The target is the B5 domain of the chloroplastic phenylalanine-tRNA ligase beta subunit from Phaeodactylum tricornutum.

Target sequence: KVLKPIVLNYKTIVEILGPIKKRTNEHLIYISPETVTDYLKRLNFKFLFDSSTLNWEVTIPSIRSDDITREIDLIEEVGRLHGFNNFLT

The binder is a nanobody (VHH) of 121 residues, which starts as: QVQLVETGGGLVQPGGSLRLSCTASGFTLFYFHMHWVRQAPGKGLEWLSGIENVPGEKFYADSVKGRFTISRDNAKNTLYLQMNSLQPDDTAVYFCAKDSDLPGNGGFDYWGQGTQVTVSS

Modelled complex:
């Protein structure tokens, strides 16, 4: 029942999903680590968060192990929960 | 409970300097984009400066660029604004503000009570 954890990195999340709003032409705002943590809790995923590296070691429940196998799959779940329409294109 | 408390305001002569502090409680300041904003008497809010959560890039309005410096101390959960070369038109109430990252929220979700800066001879 215990599966190999997936490492989710904050910088990778913001690189892939992009900013959520713009304050100036140069000042872009991104989803916060606190919001990412909230989304992992909403998905009922177990994780350990390291604030020095901004990494979550996420354990995927067996019922989701077929569709969540890589970091990008977790990033997609974060984007989906936030709402893809809430990111700038 | 989320709280932001600004300190460090006061009366200063033109050309002088002040450092404002903003201590956060109820959240980790480092996880959010943070800003300084001011309101001069009888005027609207003016955005001055912002700092990214990671890697901490700093941004300034043209009106303060080169004179003001935003910074933070993560161990003290405190945001700073170093203000140099102050002029009378810098007189205002200065606020720190937490940016929102909630869906559909374009504004700042928490503000301090502000600290008065008065530049006068």
């Amino acid at each position: 029942k215990v599966l190999k954890p997936i490492v989710l990195n904050y910088k990778t999340i913001v690189e892939i999903l992009g900013p959520i709003k713009k304050r100036t032409n140069e000042h872009l705002i991104y989803i916060s680590p606190e919001t990412v943590t909230d989304y992992l809790k909403r998905l009922n995923f177990k994780f350990l968060f390291d604030s020095s590296t901004l990494n979550w070691e996420v354990t995927i429940p067996s019922i989701r192990s077929d569709d969540i196998t890589r970091e990008i799959d977790l990033i997609e779940e974060v984007g989906r929960l936030h709402g893809f329409n809430n990111f700038l294109t | 409970q989320v709280q932001l408390v600004e300190t460090g305001g006061g009366l200063v002569q033109p050309g002088g300097s002040l450092r404002l502090s903003c201590t956060a409680s109820g959240f980790t300041l480092f996880y959010f984009h943070m800003h300084w904003v001011r309101q001069a008497p009888g005027k609207g809010l003016e955005w001055l400066s912002g700092i990214e959560n990671v890697p901490g890039e700093k941004f300034y309005a043209d009106s303060v660029k080169g004179r003001f410096t935003i910074s933070r101390d993560n161990a003290k959960n405190t945001l700073y604004l170093q203000m140099n070369s102050l002029q009378p038109d810098d007189t205002a109430v200065y606020f720190c503000a937490k940016d929102s990252d909630l869906p559909g929220n374009g504004g700042f979700d928490y503000w301090g009570q502000g600290t008065q800066v008065t530049v006068s001879s």

The site centres on the target's stretch from I20 to T35, which includes the basic K21 and R23, the hydrophobic I29 and the polar S32, E34 and T35. Target residues Y10, K11, F49, L54 and H82 border it. Numbering runs sequentially along each chain and follows no antibody scheme. Every structure and every effect on binding described here is a computed prediction, not a measurement. Each variant is built on the template, meaning the best design so far, and compared with it.

Q: What does F32Y do in CDR1?

A: It is predicted to be harmless, and the template stays as it is. Either ring rests against the target's S32 and E34. The added hydroxyl forms a hydrogen bond with E34, but the binder's H33 loses its bond to the backbone of target Y30, so the two effects may cancel.

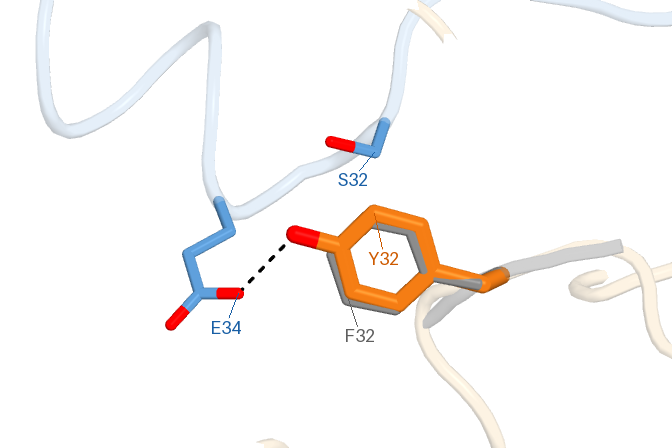
F32Y beside target S32 and E34, with the old side chain in gray, the new one in orange and the target's residues in blue. Only one of the repeated predictions is pictured each time, with dashes for its possible hydrogen bonds; only those that persist from model to model count as bonds in the text.

Q: How does F108S, in CDR3, fare?

A: This variant is predicted to bind worse and is dropped. In the template, F108 lies against the target's R23. Serine removes a large nonpolar surface that may support the contact or the loop itself, but the variant cannot be placed reliably on the target, so the cause is uncertain.

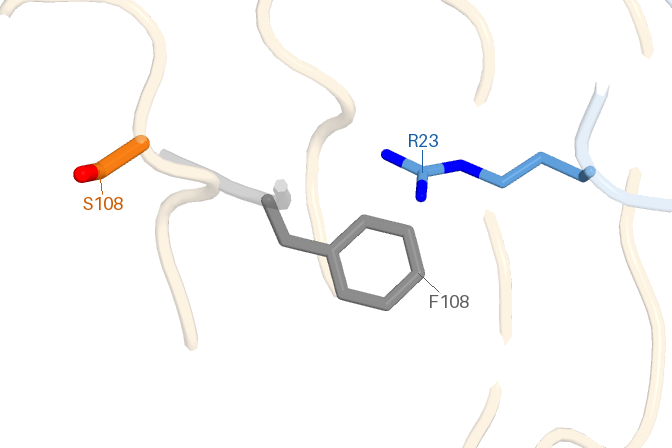
F108S near target R23, with the variant laid onto the template's pose.

Q: What follows from D101I, also in CDR3?

A: Predicted affinity decreases sharply, so D101 stays. The aspartate forms hydrogen bonds with the backbone of target S32 and the side chains of S32 and T35, at the start of a helix, where a carboxylate is typically well suited. Isoleucine's side chain can make none of these bonds, a likely reason for the loss, although its own position is unresolved.

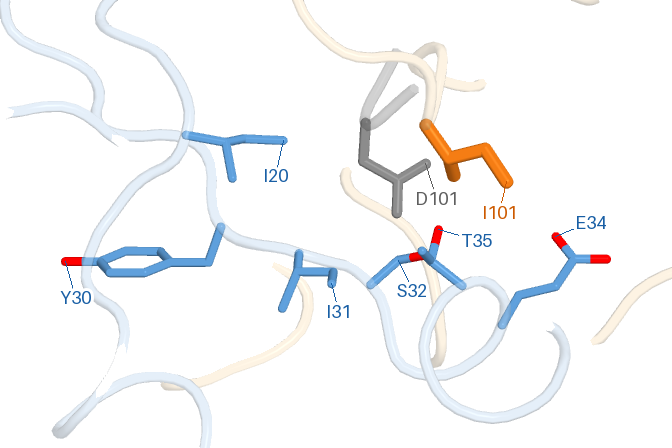
D101I among target residues including I31, S32 and T35.

Q: What happens with H33Y+F108E, spanning CDR1 and CDR3?

A: The pair scores below the template and is set aside. The binder's H33 touches target I29 and bonds to the backbone of Y30, while F108 meets target R23. Tyrosine adds bulk and glutamate replaces a nonpolar ring with a charge. With two changes and no dependable model of the complex, neither can be singled out.

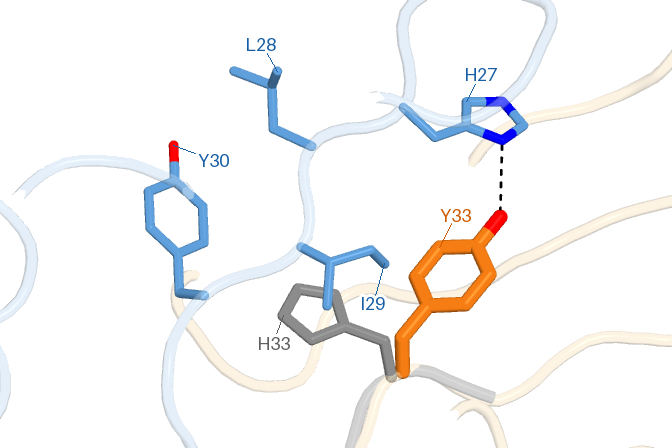
H33Y beside target H27, L28, I29 and Y30.

Q: Does N105H in CDR3 make a difference?

A: Predicted affinity is about the same, and the template keeps N105. Both residues bond to the target's K21 through their backbone, which probably explains why this exchange of side chains matters so little.

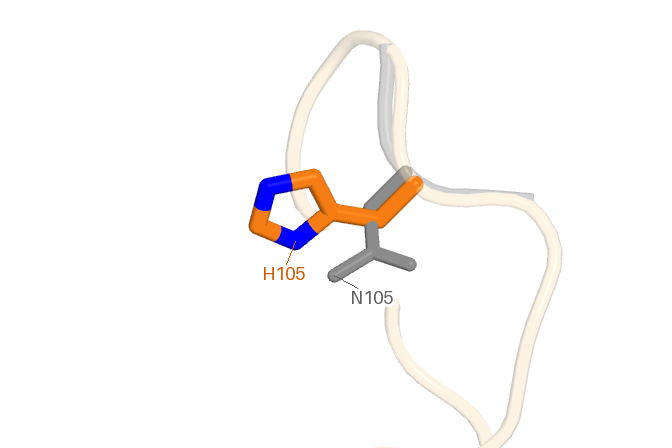
N105H, with no target residue close enough to be drawn.

Q: What is the effect of D101R+G106R in CDR3?

A: Together they are predicted to be very harmful, and neither is kept. The variant gives up the carboxylate that holds target S32 and T35, and enlarges a glycine whose backbone bonds to target R23. Added positive charge near K21 and R23 could also be unfavorable. No trustworthy arrangement emerges, and each change's share is unknown.

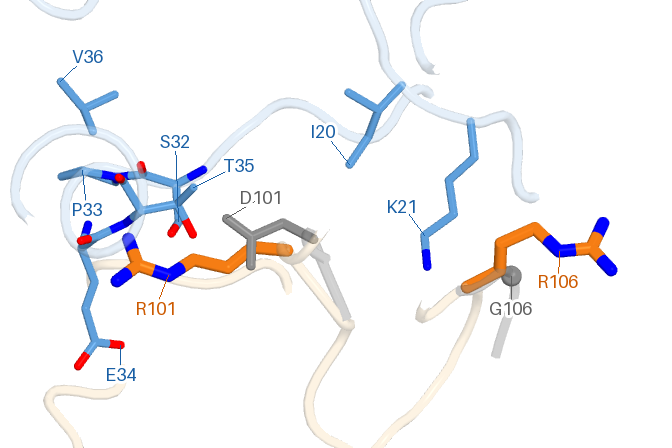
D101R+G106R laid onto the template's pose, near target residues including K21, S32 and T35.

Q: How does F32Y+P55Y, in CDR1 and CDR2, compare?

A: It scores far above the template and takes its place. Y32 again bonds to target E34, and Y55 lies against target K11, which proline only grazes. A backbone bond from the binder's G107 to target K21 is lost. Since F32Y alone is neutral, the gain probably depends on the longer reach of Y55, by itself or in concert with Y32.

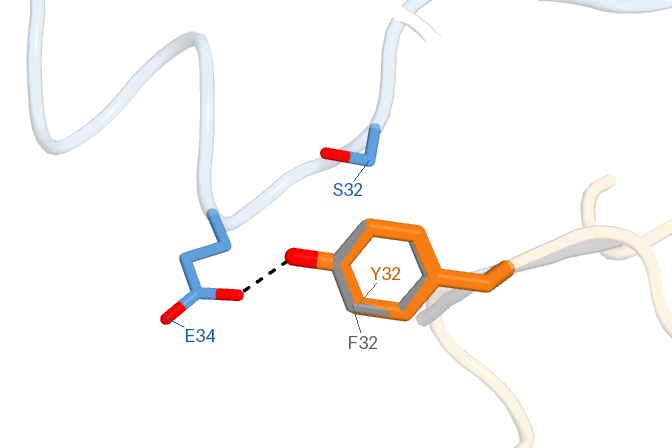
F32Y next to target S32 and E34.

Q: What does D101T do in CDR3 of this template?

A: The variant is predicted to bind much worse and is discarded. Threonine keeps a hydrogen bond to target T35 and touches I20, but loses both bonds to S32. The binder's Y55 also parts from target K11. A small polar side chain thus seems a poor substitute for a carboxylate that accepts several bonds at once.

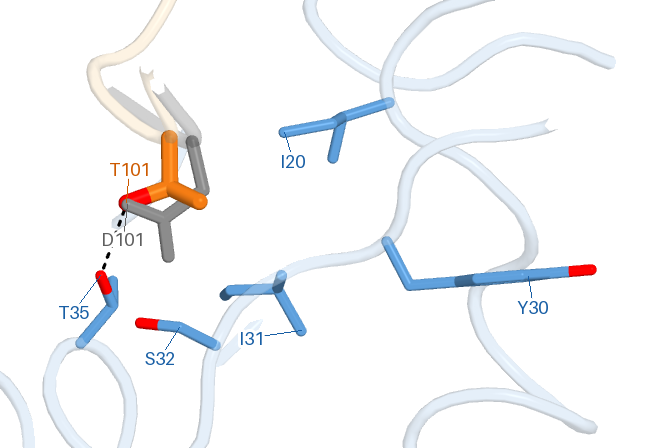
D101T with target residues including I20, S32 and T35.

Q: What about H33S in CDR1?

A: Predicted affinity increases, and S33 joins the template. Serine gives up histidine's packing against target I29 and its bond to the Y30 backbone, and only brushes H27 and I29. Elsewhere, the binder's Y31 gains contact with target L54, and its Y55 with target Y30. The local contacts do not explain the gain, though a smaller residue may let the neighbouring loops settle more closely.

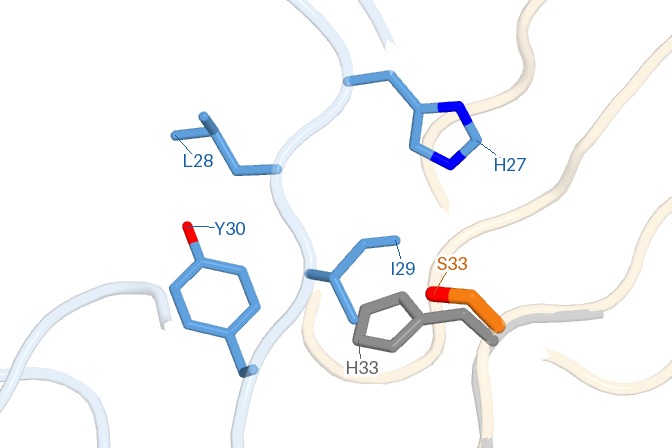
H33S beside target H27, L28, I29 and Y30.

Q: How does D99E fare in CDR3?

A: It is predicted to be helpful and is carried forward. Aspartate forms salt bridges with the target's K21 and R23, whereas glutamate, one carbon longer, here pairs with K22 and rests on I29. The binder's E52 and N53 gain contacts with target Y30, while its S100, N105 and G106 lose backbone bonds to K21 and R23. Extra reach with the same charge may suit this basic stretch, but so much shifts that no single contact accounts for the result.

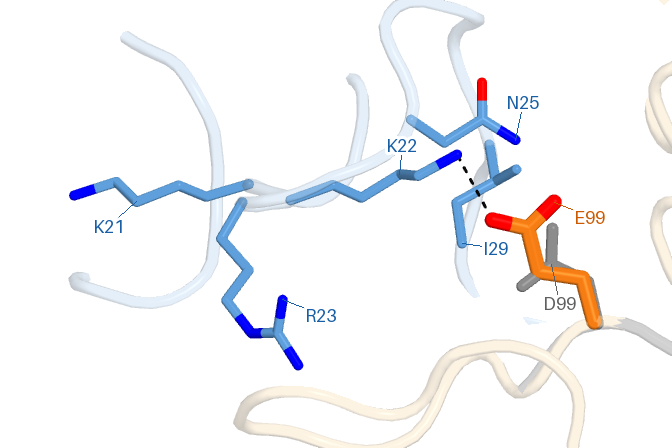
D99E with target K21, K22, R23, N25 and I29.

Q: What comes of N53D in CDR2?

A: It scores far below the template, which retains N53. Asparagine bonds to the backbone of target Y30, while aspartate hardly reaches Y30 or Y10. The binder's neighbouring E52 and V54 lose their packing against target Y30, K11 and V14, and new bonds from its T28 and S33 do not make up for it. The position probably needs the amide's hydrogen bond donor, or tolerates a charge poorly.

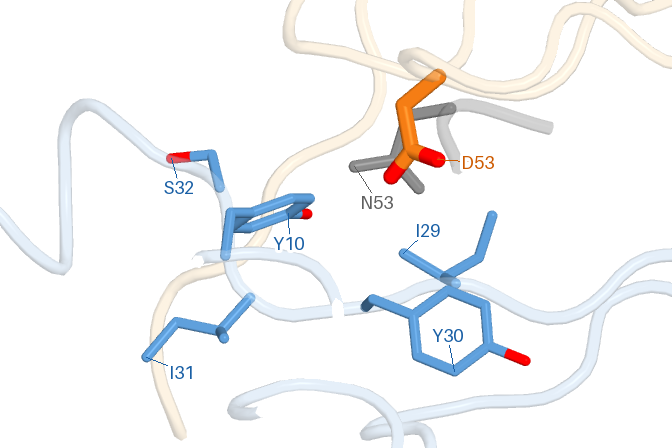
N53D near target residues including Y10 and Y30.

Q: What is the effect of Y55E in CDR2?

A: This variant is predicted to bind better and becomes the template. Tyrosine, which by now lies against target V14 and Y30, gives way to a glutamate that forms a salt bridge with K11. Around it, the binder's V54 gains target L54, its Y31 shifts to target F49 and its Y60 backbone bonds to target N25, while N53 loses its bond to Y30. The charge pair is the most direct explanation, with the rearrangement perhaps contributing.

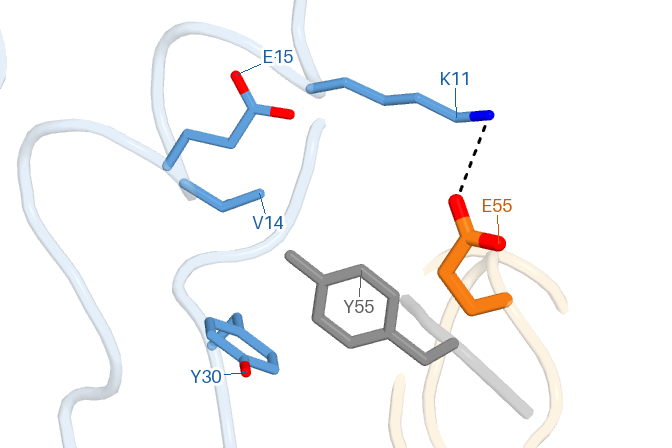
Y55E with target K11, V14, E15 and Y30.

Q: How does F108L compare in CDR3?

A: It is predicted to be harmless, and the template keeps F108. Leucine makes no lasting contact with the target, so the ring's contact with R23 appears dispensable. Given the predicted loss with serine on an earlier template, nonpolar bulk may matter here mainly for supporting the binder's own loop.

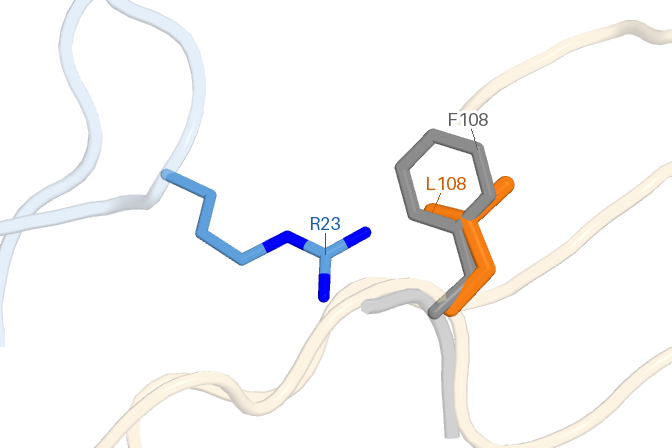
F108L near target R23.

Q: What happens with E55K in CDR2?

A: Predicted affinity decreases steeply, so E55 remains. The salt bridge with target K11 disappears, and the new lysine only skims Y30. The binder's N53 trades target Y10 for the Y30 backbone, its V54 leaves target L54, and its Y31 moves off target F49. Repulsion between the two lysines would fit the predicted order at this position, with glutamate ahead of tyrosine and far ahead of lysine.

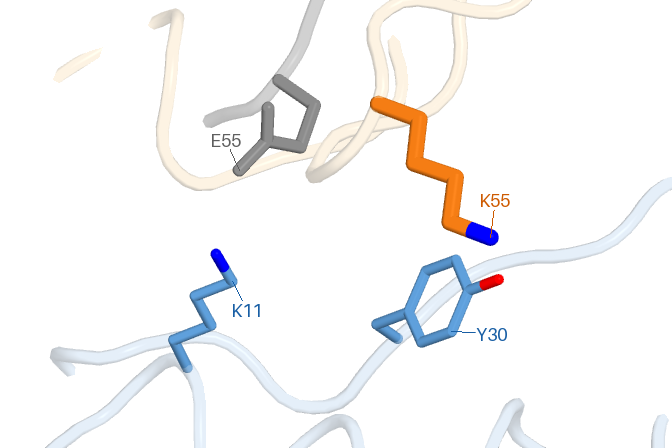
E55K with target K11 and Y30.

Q: What does Y31W do in CDR1?

A: It scores about level with the template and is not adopted. Tryptophan covers the target's P33 and F49 as tyrosine does, and also touches E34. The smaller ring apparently provides what this nonpolar patch needs.

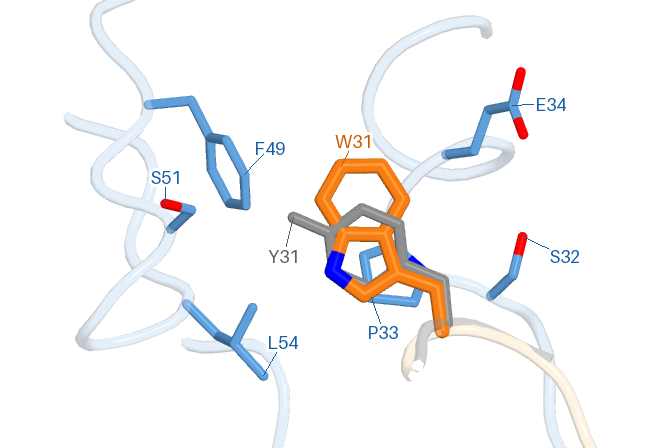
Y31W among target residues including P33, E34 and F49.

Q: How does D101F fare in CDR3?

A: It is predicted to be very harmful, and the template is unchanged. Here D101 sits against target I31 and S32, bonds to S32 and T35, and reaches H82 through its backbone. The variant's placement is uncertain, but a bulky ring unable to form the side-chain bonds is plausibly a poor fit for this polar spot.

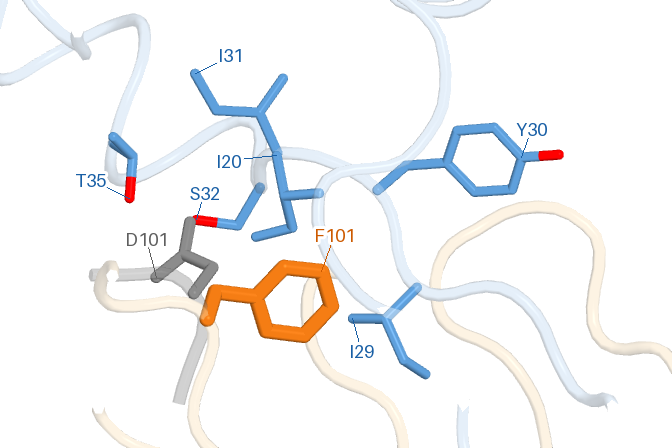
D101F among target residues including I31, S32 and T35.

The best design overall carries F32Y+H33S+P55E+D99E and is predicted to bind far better than the start, with a confidently modelled interface.

Its sequence is: QVQLVETGGGLVQPGGSLRLSCTASGFTLFYYSMHWVRQAPGKGLEWLSGIENVEGEKFYADSVKGRFTISRDNAKNTLYLQMNSLQPDDTAVYFCAKESDLPGNGGFDYWGQGTQVTVSS

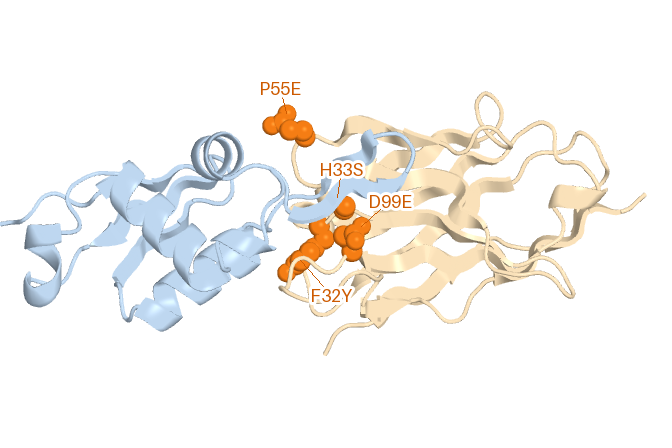
The whole final complex, with the target in pale blue, the binder in pale orange and the side chains that differ from the start as orange spheres.

For this target, the predictions favor a binder with three well-placed acidic side chains. D101 bonds to target S32 and T35, and every variant that replaces it scores far lower. E55 pairs with target K11. E99 lies on target I29 and faces the basic stretch, forming salt bridges with K21 and R23 in the final model, although its partner varies between models.

Around these, the predictions favor a neutral amide at binder position 53, which ends up bonded to target Y10, and a small serine at 33, which ends up bonded to target H27. Either tyrosine or tryptophan at 31 covers target P33 and F49, and either phenylalanine or leucine serves at 108. The binder's Y32 adds a bond to target E34 but brings no predicted gain alone, and position 105 accepts asparagine or histidine. The changes to avoid are replacing D101, putting a positive charge at 55, putting aspartate at 53, and shrinking 108 to a small polar residue.